The target was a bacterial nucleotidyltransferase family protein.

Target sequence: MDSALDVTLALAATFERLDVPYLVGGSLASSLYGEPRSTQDVDFVAFLEPDHVAPLVASIEKDFYVDLDRVRRAVARKASFNALHLKTMFKADVFVPERTPSSLREMSRRRRVELAPDKAIWVASAEDVVLQKLVWYRKGNEVSDRQWRDVLSVLEVGGAKLDDEYLDESASELGVADLLERARRRTD

Starting minibinder sequence: ELDSDELWEKYRPKFKELYKLLEKGGNKDLLKEFKKALMRFGDSHDPEDLAFFVKVFEDFLKEVKR

Modelled complex:
């Protein structure tokens, strides 16, 4: 297991075995909808519940360093936790959202993507990738050229196929409508 | 300026090297503390914490190897 993609596949398989709704975001998702590039990120959104904590940790702890108490707290508080892949030191970030109309909509919009024969995963929609990265870009003080370029790539490649009404409404709800407008001006 | 994920990506090869050295050294308590420190700084939104951690641990390993 030598790549961020391999680490992502291993965790996705675990969530599927445990019947945990999940999606993959980050650079892997944006590479699928924009210009392809090597992904270095391992990012998940997962609807984990308290009864998933013990079997999740037991399933991955041979290959990952993961702190049971941190996972338990993250799930209880609807926060996030890390799992550190020991052989590669890739860090997987798992976000546990509150079940809101917004997070349920994001999960319902996930896309099944076949990466190889018999190796498919759930990935955020192209629109939700843009929205996720705009939120993260703002939280990161709007300095990450890589996050910004990923947004531009998805908007440019997606073009008219993107649901602009959904993007506009969701960006307003998330407080990133100004960033979405800026990104659109850069892609014309 | 790099965000937390970009900084992690930059230092990942060094973290991998340090892990291998600590694992080979056989000090289970030190290895445990290293993994905890990485997890804690991986949660941080302050990239200076991550860079500081790498420097401190590199210095520690030089002392152990002497």
């Amino acid at each position: 297991m030598d790549s961020a993609l391999d680490v992502t596949l291993a965790l996705a398989a675990t969530f599927e075995r445990l019947d945990v709704p999940y999606l993959v975001g980050g650079s892997l998702a944006s590479s699928l909808y924009g210009e392809p590039r090597s992904t270095q990120d391992v990012d998940f959104v997962a609807f984990l519940e308290p009864d998933h904590v013990a079997p999740l940790v037991a399933s991955i702890e041979k290959d990952f360093y993961v702190d049971l108490d941190r996972v338990r707290r993250a799930v209880a508080r609807k926060a996030s936790f890390n799992a550190l892949h020991l052989k590669t030191m890739f860090k997987a970030d798992v976000f546990v959202p509150e079940r809101t109309p917004s997070s349920l909509r994001e999960m319902s919009r996930r896309r099944r993507v076949e990466l190889a024969p018999d190796k498919a995963i759930w990935v955020a929609s192209a629109e939700d990738v843009v929205l996720q990265k705009l939120v993260w870009y703002r939280k990161g003080n709007e300095v990450s050229d890589r996050q910004w370029r990923d947004v531009l790539s998805v908007l440019e490649v997606g073009g008219a196929k993107l649901d602009d009404e959904y993007l506009d409404e969701s960006a307003s709800e998330l407080g990133v409508a100004d960033l979405l407008e800026r990104a659109r001006r850069r892609t014309d | 300026e790099l965000d937390s994920d970009e900084l992690w990506e930059k230092y990942r090869p060094k973290f991998k090297e340090l892990y291998k050295l600590l694992e080979k050294g056989g000090n289970k308590d030190l290895l445990k503390e290293f993994k905890k420190a990485l997890m804690r700084f991986g949660d941080s939104h302050d990239p200076e914490d991550l860079a500081f951690f790498v420097k401190v641990f590199e210095d520690f390993l030089k002392e152990v190897k002497r």

Every structure and binding outcome described here was computed rather than measured.

The first trial made Glu6→Ala/Glu9→Asn/Asp43→Arg, and so edited, the binder was predicted to bind less strongly than the starting design. Both glutamates had formed salt bridges with target Arg146, and both bridges disappeared, although Asn9 found a hydrogen bond to target Asp41. Binder Asp43 had paired with target Arg70 and hydrogen-bonded to target Asn82, whereas arginine set a positive charge against Arg70. Poorer charge matching probably mattered, but no single replacement could be blamed. The starting design remained the running best.

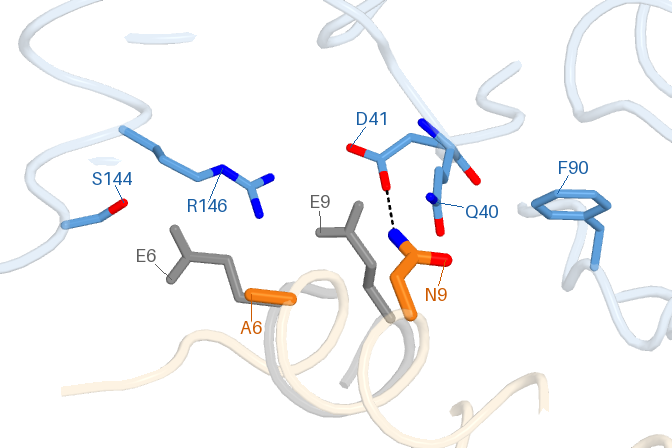
Glu6→Ala/Glu9→Asn is shown near target Gln40, Asp41 and Arg146, with old side chains gray, new ones orange and target residues blue. Each close-up shows one of several predicted models, with close polar atoms joined by dashes; the discussion ignores those that don't recur across predictions.

Carrying Asp5→Asn, the binder formed a modelled interaction stronger than that of the running best. Asp5, in the first helix, had made a salt bridge with target Lys91 but also lay near the target's acidic Asp41 and Asp93. Neutral asparagine only brushed these residues, and binder Glu9 gained a hydrogen bond to target Gln40. Relief from repulsion apparently outweighed the lost bridge, and the replacement was kept.

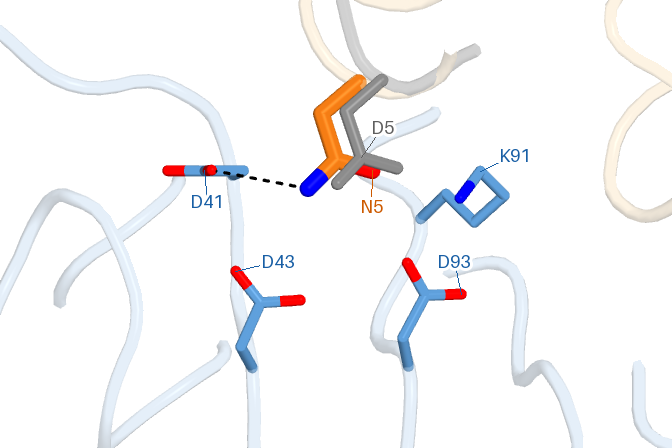
Asp5→Asn is shown with target Asp41, Asp43, Lys91 and Asp93.

The predicted outcome of Glu6→His/Phe15→His for engagement of the target was a large loss. On the first helix, Glu6 had paired with target Arg146 and hydrogen-bonded to target Ser144, while Phe15 had rested against target Met89. The variant could not be placed reliably, so its contacts were unknown. Histidine lacks glutamate's negative charge and is more polar than phenylalanine, and either difference could have hurt. Both replacements were dropped.

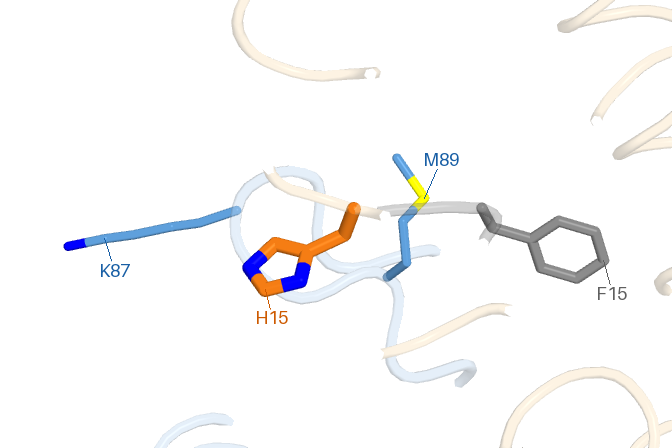
Phe15→His is shown near target Lys87 and Met89, with the variant laid onto the earlier design's pose.

With Gly42→Ala, computed affinity for the target increased. This second-helix glycine had only grazed target Asn82 and Lys91. Alanine settled against both and made a backbone hydrogen bond to Asn82, while binder Met39 gained contact with target Leu84. The methyl group plausibly filled a small gap, and alanine also favors a helix more than glycine does. Ala42 was carried forward.

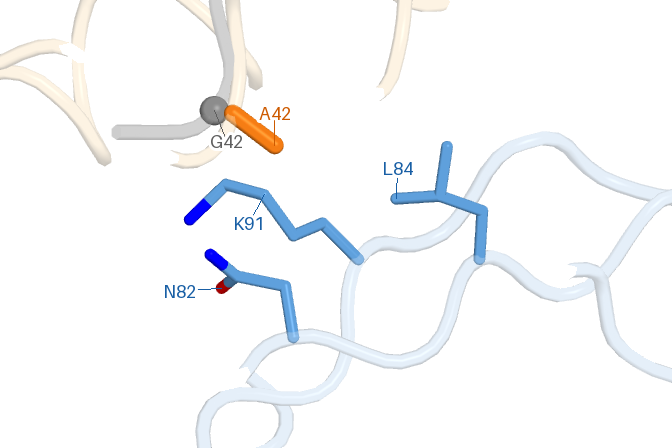
Gly42→Ala is shown with target Asn82, Leu84 and Lys91.

When Asp29→Lys/Lys32→Met/Lys35→Leu was included in the second helix, the binder was predicted to outbind the running best. Position 29 had no lasting target contact before or after. Met32 reached target Tyr65, which Lys32 had not held, and Leu35 lay against target Tyr65 and Leu86, where Lys35 in the running best had engaged only Tyr65. Nonpolar side chains seemed to suit this hydrophobic patch, although binder Leu38 lost contact with target Met89. All three were kept, their separate contributions unresolved.

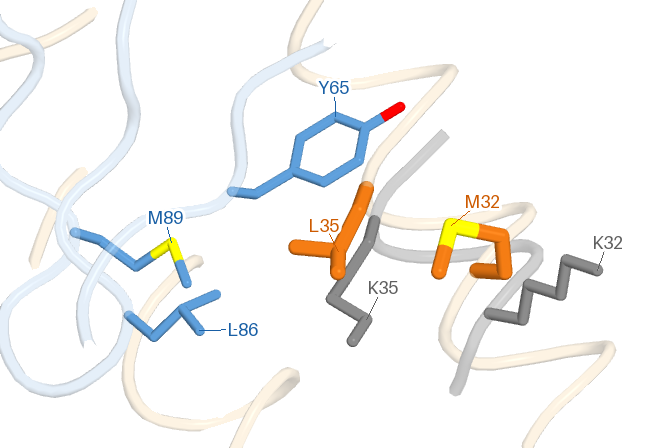
Lys32→Met/Lys35→Leu is shown with target Tyr65, Leu86 and Met89.

With Tyr19→Ile, the binder was expected to bind less tightly. The first-helix tyrosine had spanned Leu86 and Met89 of the target, but isoleucine touched only Met89. The shorter, branched side chain apparently lacked the ring's reach, and added contacts at binder Glu6 and Arg12 did not compensate. Tyr19 stayed.

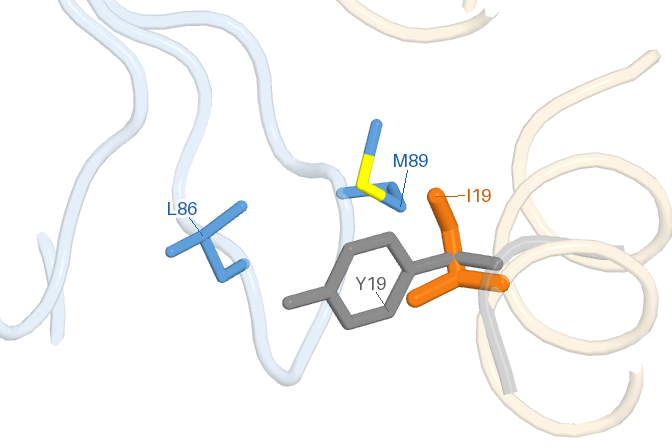
Tyr19→Ile is shown with target Leu86 and Met89.

Edited by Arg12→Asn/Ala42→Lys, the binder was predicted to bind far less strongly. Binder Arg12 had hydrogen-bonded to the backbone of target Thr88 and lain along target Met89 and Phe90, while Ala42 had fitted against target Asn82 and Lys91. No dependable complex emerged for the variant. Asparagine may have been too short, or lysine too bulky and too positive beside Lys91. Neither was retained.

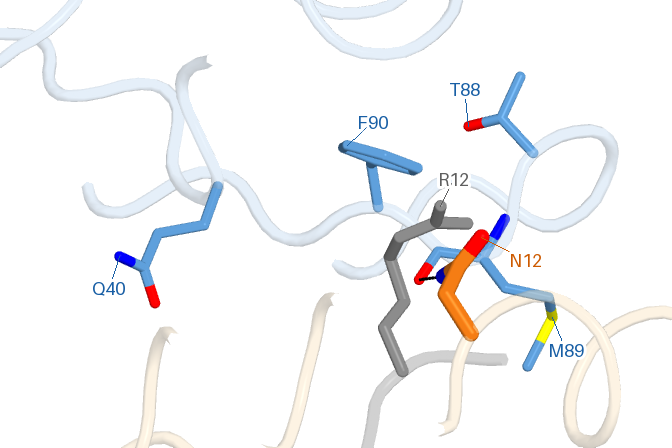
Arg12→Asn is shown with target Gln40, Thr88, Met89 and Phe90.

Carrying Arg66→Gln, the binder formed a modelled interaction that roughly matched that of the running best. Neither side chain made a persistent target contact from this position at the end of the chain, which probably explained the indifference. Arg66 was left in place.

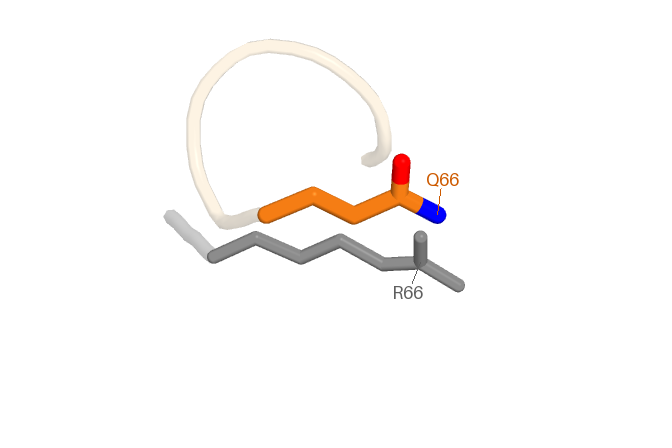
Arg66→Gln is shown, with no target residue near enough to draw.

The computed outcome of Arg12→Phe/Lys16→Gln/Asp43→Ser was a large loss of engagement. Phe12 still touched target Met89 and Phe90, but its ring could not hydrogen-bond to the backbone of target Thr88, which Gln16 now did instead. Ser43 offered target Arg70 a hydrogen bond in place of a salt bridge and no longer bonded to target Asn82. Elsewhere, binder Trp8 lost its hydrogen bond to the backbone of target Met89, and binder Phe15 and Ala42 each lost some packing. The fit seemed to have loosened across both helices, and the set was discarded.

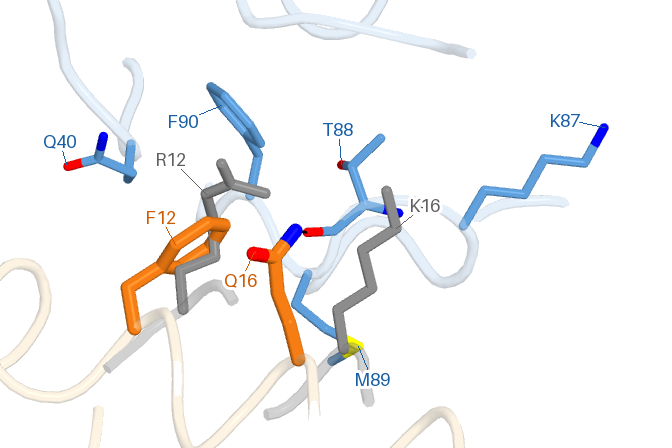
Arg12→Phe/Lys16→Gln is shown with target Gln40, Thr88, Met89 and Phe90.

After Ser4→Val/Leu18→Ala, predicted affinity increased. Neither first-helix position held on to the target before or after, and binder Glu6 lost its hydrogen bond to target Ser144, so the contacts did not explain the gain. The pair joined the running best.

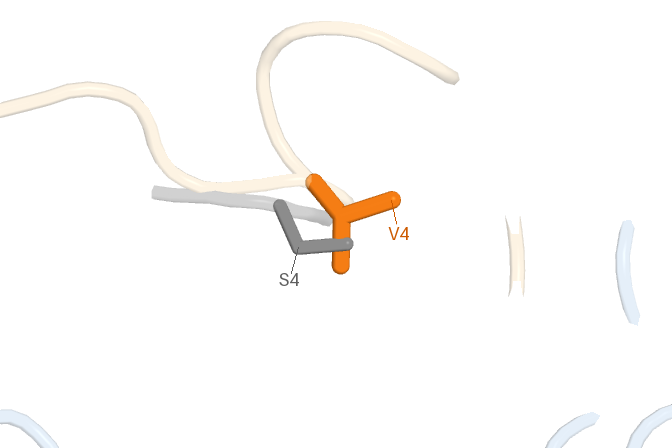
Ser4→Val is shown, with no target residue within drawing range.

With Met39→Tyr included, the binder was predicted to track the running best closely. From the second helix, methionine had already touched target Tyr65, Arg70, Asn82 and Leu84. Tyrosine kept these, reached target Val66 and Asp67, and hydrogen-bonded to the Asn82 backbone. The extra contacts brought no evident benefit, and Met39 stayed.

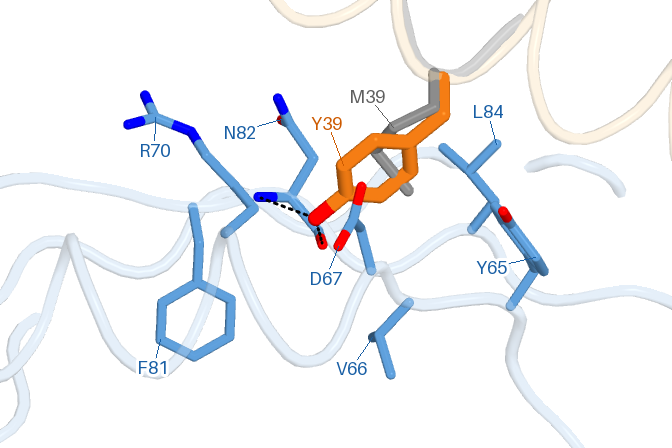
Met39→Tyr is shown with target Tyr65, Val66, Asp67, Arg70, Asn82 and Leu84.

With Val56→Asn, the binder was expected to bind about as tightly as before. This third-helix position engaged the target with neither side chain, so the added polarity presumably mattered little to the interface. Val56 was retained.

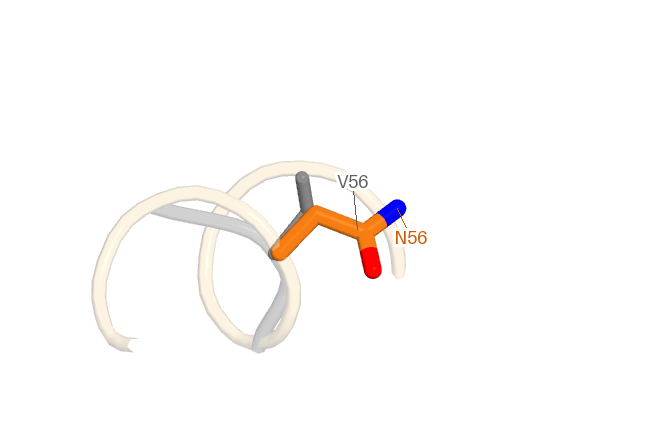
Val56→Asn is shown, with no target residue close enough to appear.

Edited by Glu9→Tyr/Tyr19→Asn/Leu35→Val, the binder was predicted to bind much less strongly. In the running best, Glu9 had paired with target Arg146, Tyr19 had covered target Leu86 and Met89, and Leu35 had met target Tyr65 and Leu86. The variant's placement was too uncertain to read new contacts. Losing a charge, a ring and some aliphatic reach could each have contributed, and none of the replacements was kept.

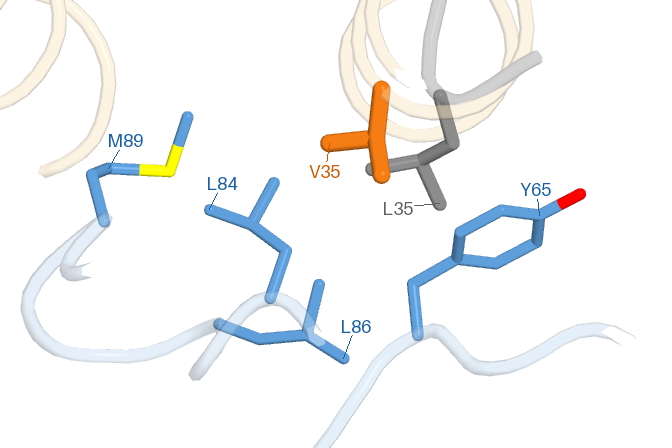
Leu35→Val is shown with target Tyr65, Leu84, Leu86 and Met89.

Carrying Tyr19→Phe/Met32→Leu, the binder formed a computed interaction about equal to that of the running best. Phe19 preserved the contacts with target Leu86 and Met89, which, alongside the isoleucine trial, suggested that the ring mattered more than its hydroxyl. Leu32 only skimmed target Tyr65, where methionine had rested against it. The running best was unchanged.

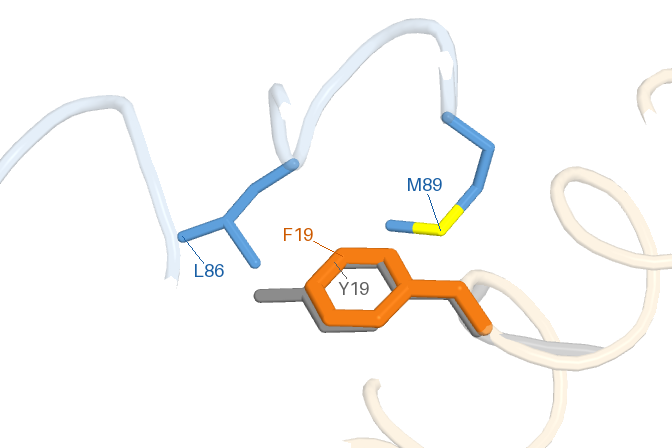
Tyr19→Phe is shown with target Leu86 and Met89.

The predicted outcome of Phe15→Ala for engagement was a large loss. Alanine still touched target Met89, as phenylalanine had, while binder Asn5 gained a hydrogen bond to target Asp41 and binder Ala42 lost its packing against target Asn82. These shifts hardly explained so large a drop. The ring may have buried Met89 more fully or braced the binder's helices. Phe15 stayed.

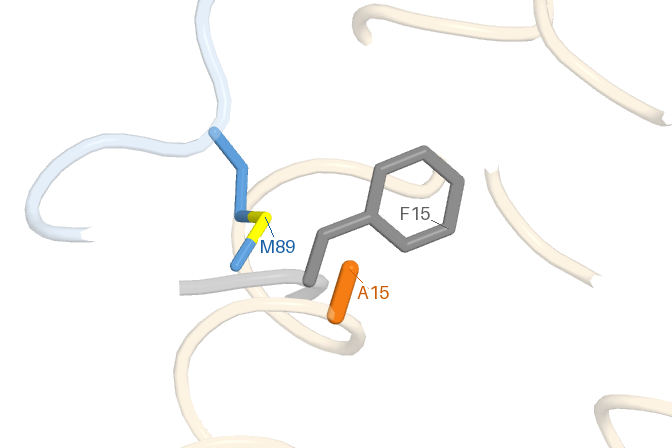
Phe15→Ala is shown with target Met89.

The best design overall came from the tenth trial and carried Ser4→Val/Asp5→Asn/Leu18→Ala/Asp29→Lys/Lys32→Met/Lys35→Leu/Gly42→Ala. It was predicted to bind far better than the starting design, with a confidently modelled interface.

Final sequence: ELDVNELWEKYRPKFKEAYKLLEKGGNKKLLMEFLKALMRFADSHDPEDLAFFVKVFEDFLKEVKR

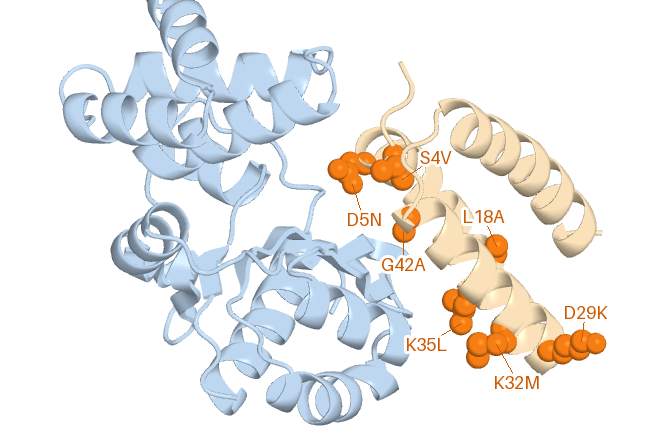
The final complex is shown with the target pale blue, the binder pale orange and side chains that differ from the start as orange spheres.

The predictions favored a binder that covered the target's Tyr65, Leu84, Leu86 and Met89 with nonpolar side chains. On the binder's first helix, that meant phenylalanine at 15 and an aromatic ring at 19, alongside Trp8, which was never varied. On the second, it meant hydrophobic residues at 32, 35 and 38, methionine or tyrosine at 39, and alanine rather than glycine at 42.

Around that core, the favored design placed neutral Asn5 beside the target's aspartates, where it ended up hydrogen-bonded to target Lys91. It kept Glu9 opposite target Arg146, Asp43 opposite target Arg70, and Arg12 and Lys16 along target Thr88 and Met89, though these four were tested only in combinations. The predictions argued against a negative charge at binder position 5 and against shrinking the rings at 15 or 19. Less certainly, they also disfavored giving up Arg12 or the salt bridges, or putting positive side chains at 42 and 43 beside the target's own positive charges.